The target is the CCR4-Not complex component Not N-terminal domain-containing protein.

Target sequence: MRYPAGEIDRCLKKVAEGVETFEDIWQKVHSAPNHNQKEKYEQELKKEIKKLQRLRDQIKAWISSSEIKDKKALQEARKNIEQVCTLIHI

Starting minibinder sequence: SRRRKRRVLERLKRELDRAEKRAKSLRLFMLVNILFNIVSDTEDIVESPGPIDGEEARELRRRARRLGKHPAIRGIARGLIGILEELIAEA

Co-folded model of the target and the binder:
């Protein structure tokens, strides 16, 4: 039986790193000393949001798979991505 | 029909891609991405074999309604709500 456990572990690590990166850039947006620096950090934040969305897509595919038995970590990672993008900025 | 719903959702995704590119503010950019997530989750319901999960469709509709205030995405949100109302009725 073949499991994608290594891929999942790498993806979960990327989510944790991406959430940290998002929060770091978010702080820089709010601390930016001028319009040009703020716009630069906003563009970086947009790129990070897109990366997190691609990870969300992959996580959804695994959650839907009948081959994956323990989905707890995947569901937590999906929730973390959605919370970062939704709660901080609505 | 399932084929028509798929075609509508694909159109909404193209409209969302355009709205994302035009978004002048970080807030609008993020709202577009939230709505894209709802469209993607709605596609999963449309493509899933078996009975429709009406509770999931109702939750997605609630989320889409909350986003519908922004003019740039209001039309997209209404189109998505229309699909969700069909799914709820078919559940």
């Amino acid at each position: 039986m073949r499991y994608p456990a290594g891929e999942i572990d790498r993806c979960l690590k990327k989510v944790a790193e991406g959430v940290e990166t998002f929060e770091d850039i978010w702080q820089k947006v709010h601390s930016a000393p001028n319009h040009n620096q703020k716009e630069k950090y906003e563009q970086e934040l947009k790129k990070e949001i897109k990366k997190l969305q691609r990870l969300r897509d992959q996580i959804k595919a695994w959650i839907s798979s009948s081959e994956i038995k323990d989905k707890k970590a995947l569901q937590e990672a999906r929730k973390n991505i959605e919370q970062v993008c939704t709660l901080i900025h609505i | 029909s399932r084929r028509r719903k798929r075609r509508v959702l694909e159109r909404l995704k193209r409209e969302l891609d355009r709205a994302e590119k035009r978004a002048k503010s970080l807030r609008l950019f993020m709202l577009v991405n939230i709505l894209f997530n709802i469209v993607s989750d709605t596609e999963d319901i449309v493509e899933s074999p078996g009975p429709i999960d009406g509770e999931e469709a109702r939750e997605l509709r609630r989320r889409a309604r909350r986003l519908g205030k922004h003019p740039a995405i209001r039309g997209i949100a209404r189109g998505l709500i229309g699909i969700l109302e069909e799914l709820i009725a078919e559940a």

Every structure and outcome here is a computed prediction, not a laboratory measurement.

With D41E installed, the binder is predicted to be far inferior to the starting sequence. Asp41, on the binder's second helix, forms salt bridges with the target's Arg56, Lys60 and Arg78. Glu41 loses all three and lies near the target's Glu82, so the extra methylene seems to carry the charge into a repulsive spot. Binder Asp44 picks up Arg78, but the start remains the parent sequence, the one on which new substitutions are made.

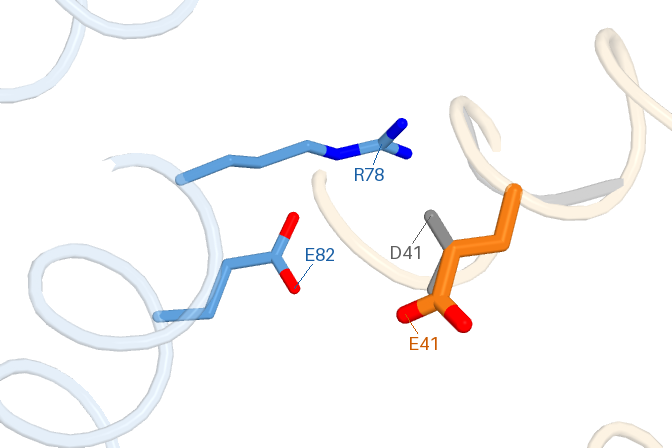
D41E near target Arg78 and Glu82, with the old binder laid onto the new pose, the old side chain gray, the new one orange and target residues blue. Only one of the repeated predictions is pictured each time, with dashes for its possible hydrogen bonds; some don't hold up in repeat predictions, and the text doesn't count them.

In the N37Y variant, predicted binding is weaker than in the parent sequence. Binder Asn37, a turn earlier on the same helix, hydrogen-bonds to the target's Gln53 and Arg56. Tyrosine rests against both and reaches target Glu82 and Cys85, but makes neither hydrogen bond. The broader packing apparently does not repay that loss.

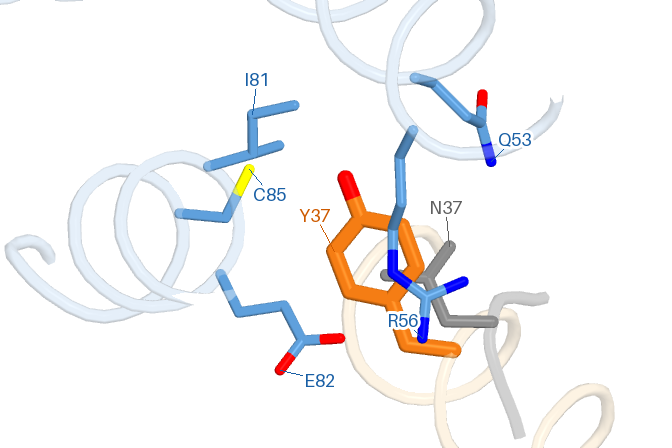
N37Y among target Gln53, Arg56, Ile81, Glu82 and Cys85.

Due to A23L/L26I/F29L/D44S, the modelled interaction is severely undermined. In the parent sequence, Leu26 sits against target Trp26 and Leu45, Phe29 against target Lys46, Ile49 and Lys50, and Asp44 pairs with target Lys60, while the loop residue Ala23 only grazes Lys46. The new design cannot be placed reliably on the target, and the damage cannot be assigned to any one substitution.

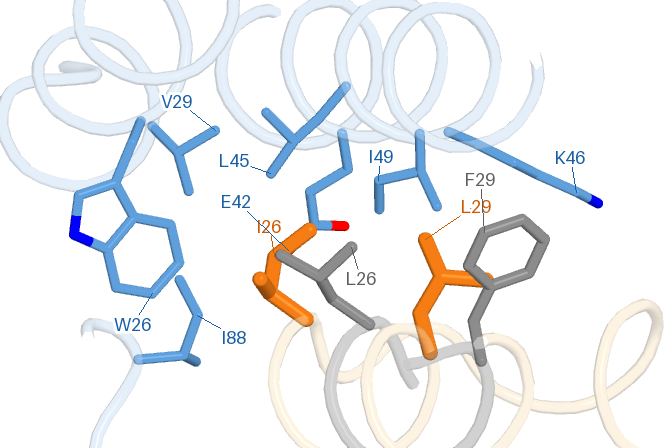
L26I and F29L with target residues including Trp26, Leu45, Lys46 and Ile49.

With S40W in place, the binder is expected to bind much less well. Its Ser40 side chain hydrogen-bonds to target Lys60, whereas tryptophan lies against Asp57 and Lys60, with a hydrogen bond through the backbone. Binder Asn37 also loses its bond to target Gln53, and binder Asp41 its bridge to Lys60, which suggests that the bulky ring disturbs the surrounding polar network.

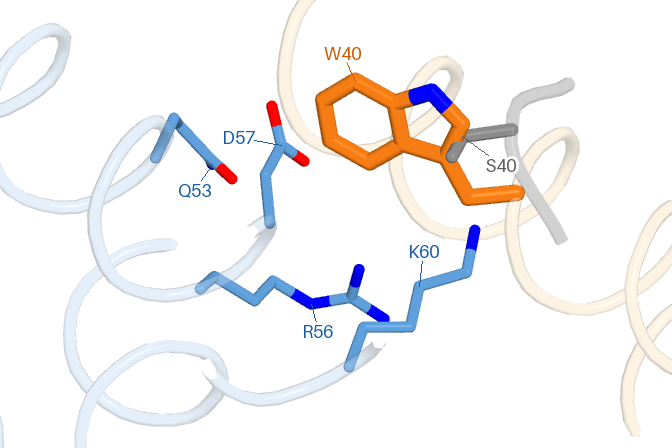
S40W beside target Gln53, Arg56, Asp57 and Lys60.

With R27A installed, the design is predicted to be about equivalent to the parent sequence. Binder Arg27 only brushes the target's C-terminal His89 and Ile90, and alanine makes no lasting contact, so there seems to be little to lose. Binder Asn33 and Ile34 gain packing on target Ile49 and Cys85, respectively, without evident benefit, and the substitution is not kept.

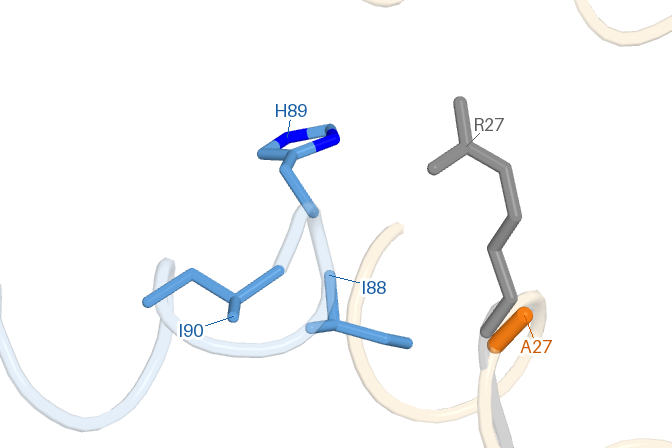
R27A near target Ile88, His89 and Ile90.

In the D44A variant, the computed association is far weaker. Alanine cannot replace the salt bridge from binder Asp44 to target Lys60, and binder Ile34 also loses contact with target Thr86. The carboxylate probably helps fasten this end of the helix to a basic part of the target.

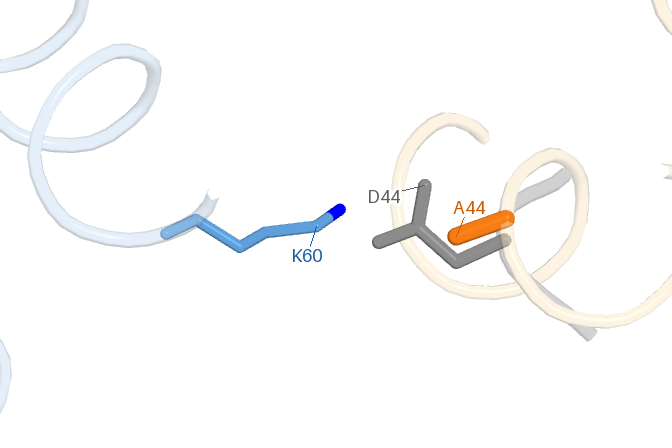
D44A opposite target Lys60.

F29I badly undermines the predicted interaction. Binder Phe29 lies across target Ile49 and the flanking Lys46 and Lys50, and with isoleucine no dependable binding mode emerges. A flat ring can cover the aliphatic stems of lysines in a way that a shorter, β-branched side chain presumably cannot.

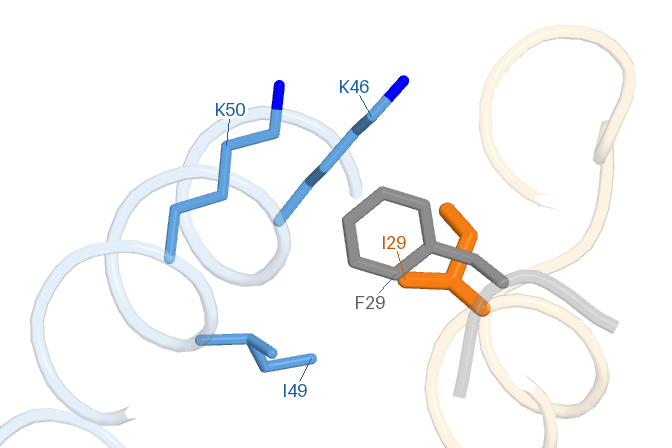
F29I with target Lys46, Ile49 and Lys50.

With L26W/N33L/I34Y/N37T in place, the binder is predicted to bind far worse. Two of the replaced residues provide packing, Leu26 on target Trp26 and Leu45 and Ile34 on target Thr86. The other two provide hydrogen bonds, Asn33 to target Gln53 through the backbone and Asn37 to Gln53 and Arg56. The resulting complex is too uncertain to show which change matters most.

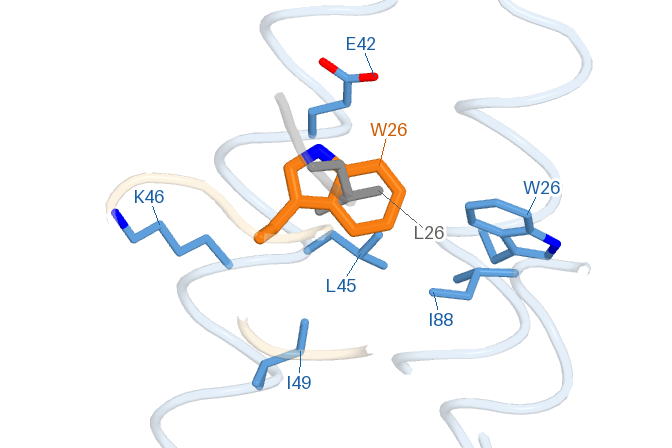
Binder substitution L26W with target residues including Trp26, Glu42, Leu45 and Ile49.

With F29E installed, the design is modelled as a far poorer binder. Glutamate might seem a natural partner for target Lys46 and Lys50, yet the binder finds no well-defined position. The likely reading is that these lysines, together with Ile49, serve Phe29 as a nonpolar surface.

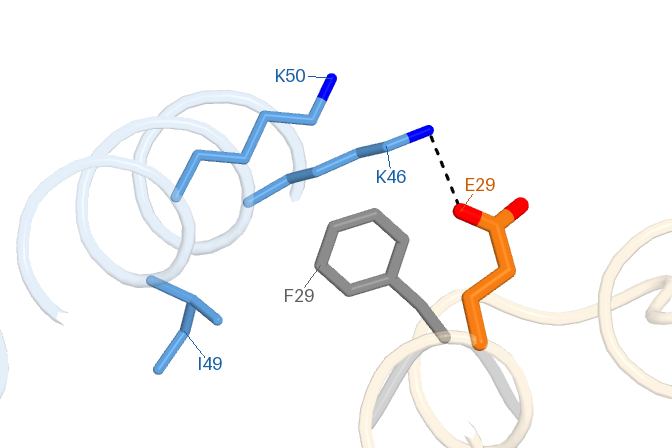
F29E with target Lys46, Ile49 and Lys50.

In the F29L variant, predicted binding is much weaker than in the parent sequence. Leucine is hydrophobic and has no β-branch, but it too gives no trustworthy complex, so the target's Lys46, Ile49 and Lys50 appear to need the size or flatness of the ring. This substitution alone could account for the result of A23L/L26I/F29L/D44S, though that does not clear the other three.

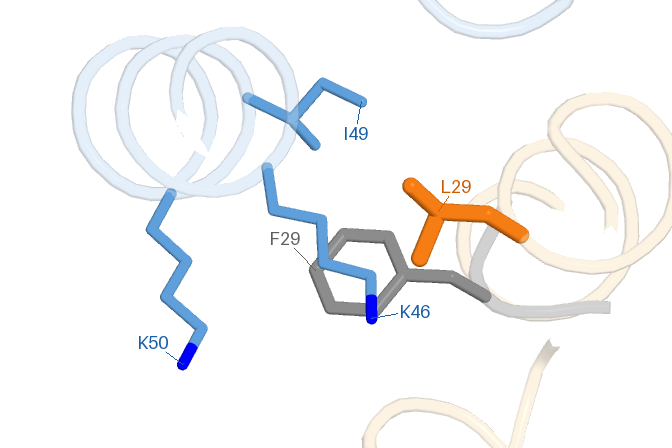
F29L with target Lys46, Ile49 and Lys50.

R27W leaves the modelled interaction essentially undisturbed. Where the binder's arginine skims target His89 and Ile90, tryptophan skims Ile88 and His89. Since neither a small nor a large replacement matters much, position 27 looks peripheral, and the starting design is still the parent sequence.

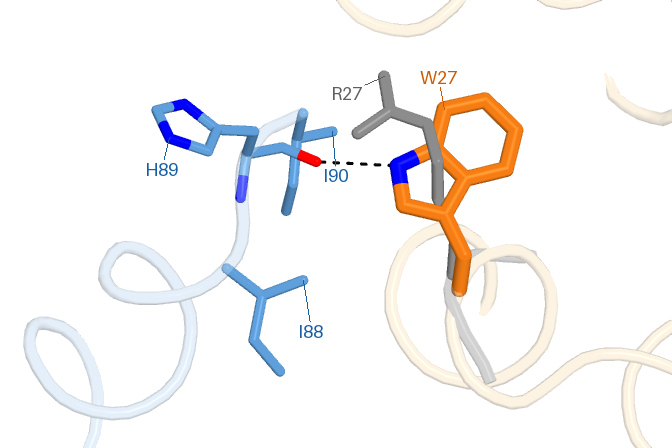
R27W near target Ile88, His89 and Ile90.

With S40E in place, the binder is expected to bind about as well as before. It trades the serine's hydrogen bond to target Lys60 for a salt bridge to target Arg56, while coming close to the like charge of target Asp57. Gain and cost may roughly cancel, and Ser40 stays.

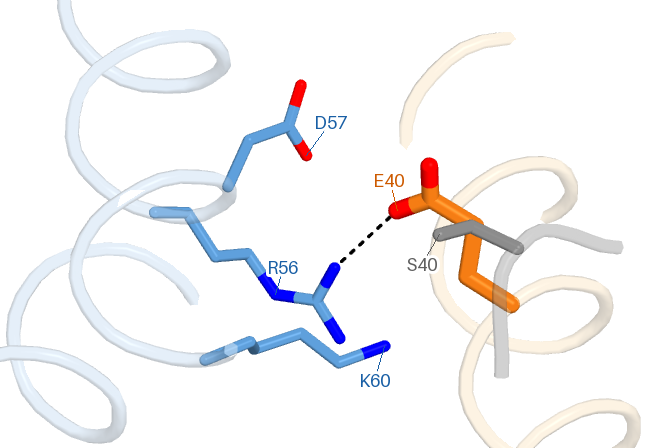
S40E among target Arg56, Asp57 and Lys60.

With D41R installed, the design is predicted to be a superior binder. The aspartate's three salt bridges go, the pose shifts, and Arg41 pairs with target Glu82 while lying along target Arg78 despite their like charges. Reaching Glu82 with a positive charge could explain why arginine helps where glutamate hurts. Binder Asn33 and Ile34 also gain packing on target Ile49 and Cys85, and binder Asn37 moves its packing from Arg56 to Glu82. This design becomes the parent sequence.

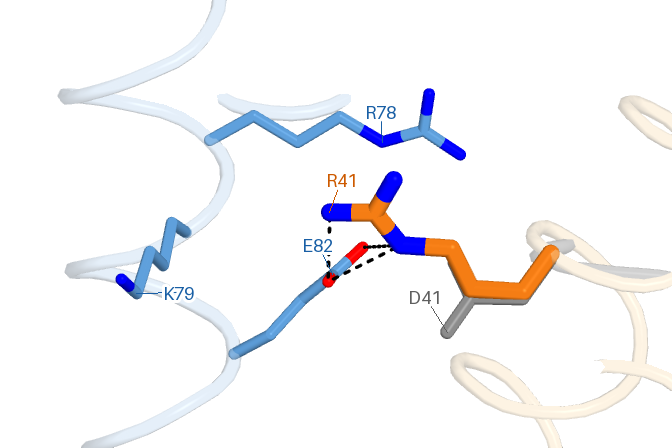
D41R near target Arg78, Lys79 and Glu82, with the old binder laid onto the new pose.

In the L26D variant, the computed hold on the target is far weaker. In the shifted parent pose, binder Leu26 rests on target Glu42 and Leu45, whereas the aspartate design has no credible docking. It probably suffers both from losing nonpolar surface and from bringing a carboxylate toward Glu42.

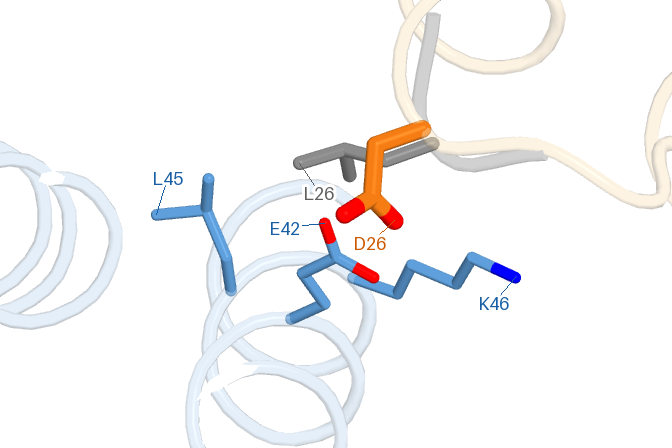
L26D near target Glu42, Leu45 and Lys46, with the variant laid onto the earlier design's pose.

Due to R41M, the predicted interaction is greatly weakened. Methionine still reaches target Glu82 but cannot form the salt bridge, and the packing on target Arg78 goes, as does the hydrogen bond from binder Asn33 to target Gln53. Length alone seems insufficient, which points to a role for the arginine's charged tip.

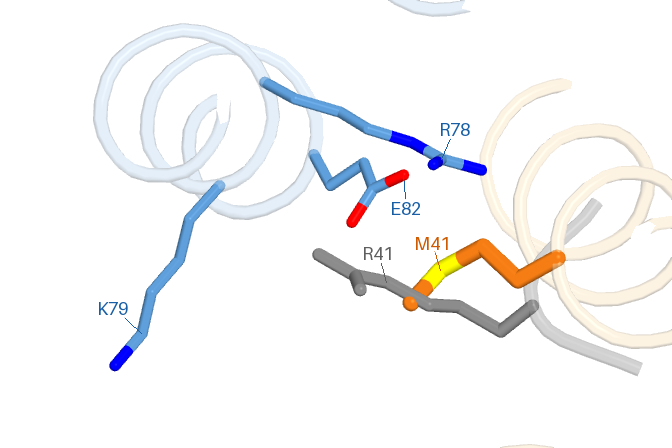
R41M near target Arg78, Lys79 and Glu82.

With N33I in place, the binder is predicted to bind better. Its Asn33 touches target Ile49 and hydrogen-bonds to Gln53; isoleucine packs against both, perhaps making a better neighbour for the nonpolar Ile49. Binder Ser40 gains a hydrogen bond to target Arg56 but loses its backbone bond to Lys60, and binder Glu20 lets go of target Lys50. The parent sequence now carries N33I/D41R.

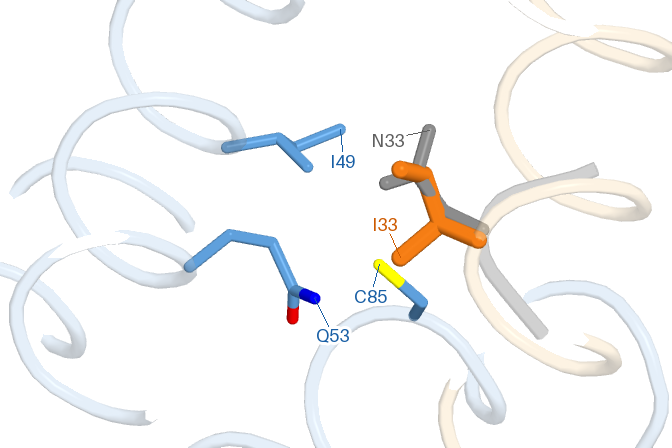
N33I with target Ile49, Gln53 and Cys85.

With I33N/F36I/D53S/L67Y installed, the design is modelled as a better binder than the parent sequence, and replaces it. The restored Asn33 regains its hydrogen bond to target Gln53. Binder Ile36, like the phenylalanine, hardly meets target Gln53 and Arg56, and binder position 53, in a loop, has no stable contact either way. On the third helix, Leu67 only grazes target His89, whereas Tyr67 packs against Ile90. Binder Leu31 and Ile34 add contacts with target Ile88 and Thr86, though binder Met30 leaves Ile49. Fuller coverage of the target's C-terminus is an attractive explanation, but no substitution is tested alone.

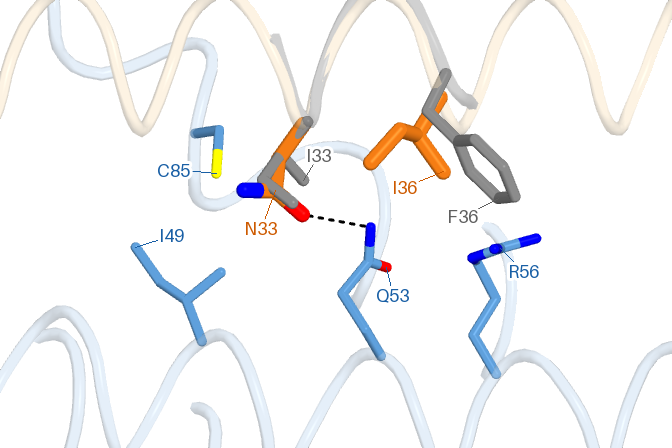
I33N and F36I with target Ile49, Gln53, Arg56 and Cys85.

In the S40W variant of this new parent sequence, predicted binding is weaker. Binder Ser40 by now hydrogen-bonds to target Arg56, Lys60 and Arg78, while tryptophan merely leans on Lys60. Binder Asn37 again loses its bond to target Gln53, and a recovered bridge from binder Glu20 to target Lys50 does not compensate. The ring seems ill-suited to this polar site in either background.

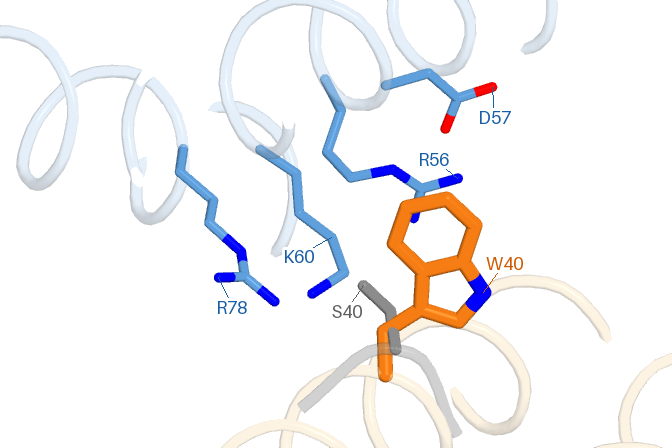
S40W among target Arg56, Asp57, Lys60 and Arg78.

Due to N33Q/I36A/R41T/Y67A, the computed interaction is sharply undermined. Binder Gln33 keeps the asparagine's contacts with target Ile49 and Gln53, but neither alanine holds on to the target, so the tyrosine's packing on Ile90 disappears. Binder Thr41 hydrogen-bonds to target Arg78, which Ser40 no longer does, and lacks the bridge to Glu82. Given R41M, losing Arg41 is a reasonable suspect, although the four effects cannot be separated.

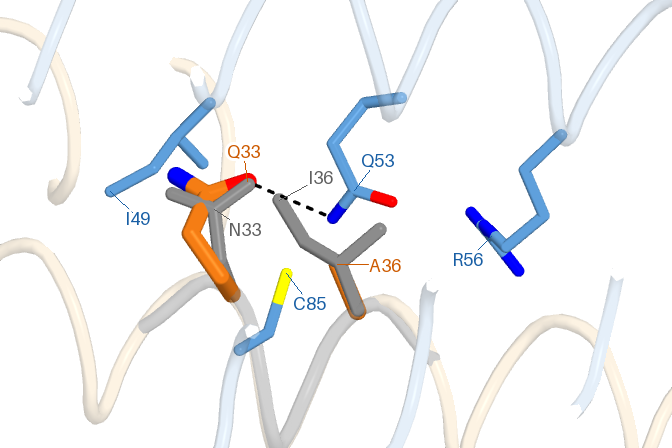
N33Q and I36A with target Ile49, Gln53, Arg56 and Cys85.

The best design overall therefore carries F36I/D41R/D53S/L67Y relative to the start, with position 33 back to asparagine. It is predicted to bind far better than the starting sequence, through a confidently modelled interface.

Final sequence: SRRRKRRVLERLKRELDRAEKRAKSLRLFMLVNILINIVSRTEDIVESPGPISGEEARELRRRARRYGKHPAIRGIARGLIGILEELIAEA

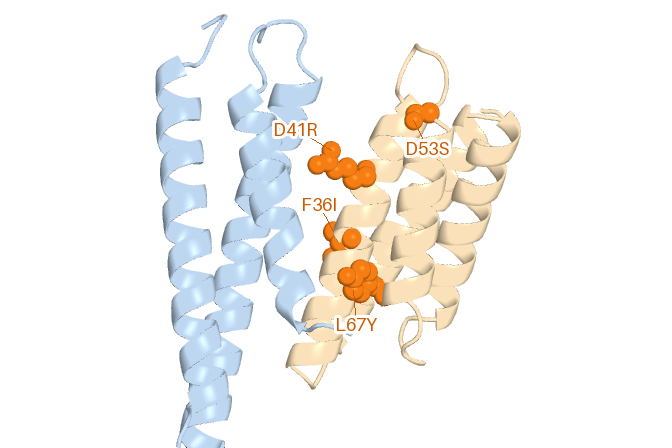
The whole final complex, with the target pale blue, the binder pale orange and the side chains that differ from the start as orange spheres.

For this target, the predictions favor a binder helix that is nonpolar at one end and polar at the other. At the nonpolar end, Phe29 should stay over target Lys46, Ile49 and Lys50, since isoleucine, leucine and glutamate all fare very badly there. Binder Leu26 suits target Glu42 and Leu45, where aspartate is to be avoided. Binder Met30, Leu31 and Ile34, joined by Tyr67 from the third helix, cover the target's stretch from Cys85 to Ile90, though their individual contributions are untested. Binder position 27 is permissive, and position 33 accepts asparagine or isoleucine, with isoleucine ahead in the only direct comparison.

At the polar end, the predictions favor compact hydrogen-bonding residues, Asn37 and Ser40, facing the target's Gln53, Arg56, Lys60 and Arg78. Glutamate is tolerated at 40, but the large aromatics tried at these two positions reduce predicted binding. Binder Asp44 should keep its negative charge for target Lys60 and Arg78. Binder position 41 does best with arginine, long and positive enough to pair with target Glu82, and much worse with glutamate or methionine, so the favored charge appears to depend on which target residue the tip of the side chain reaches.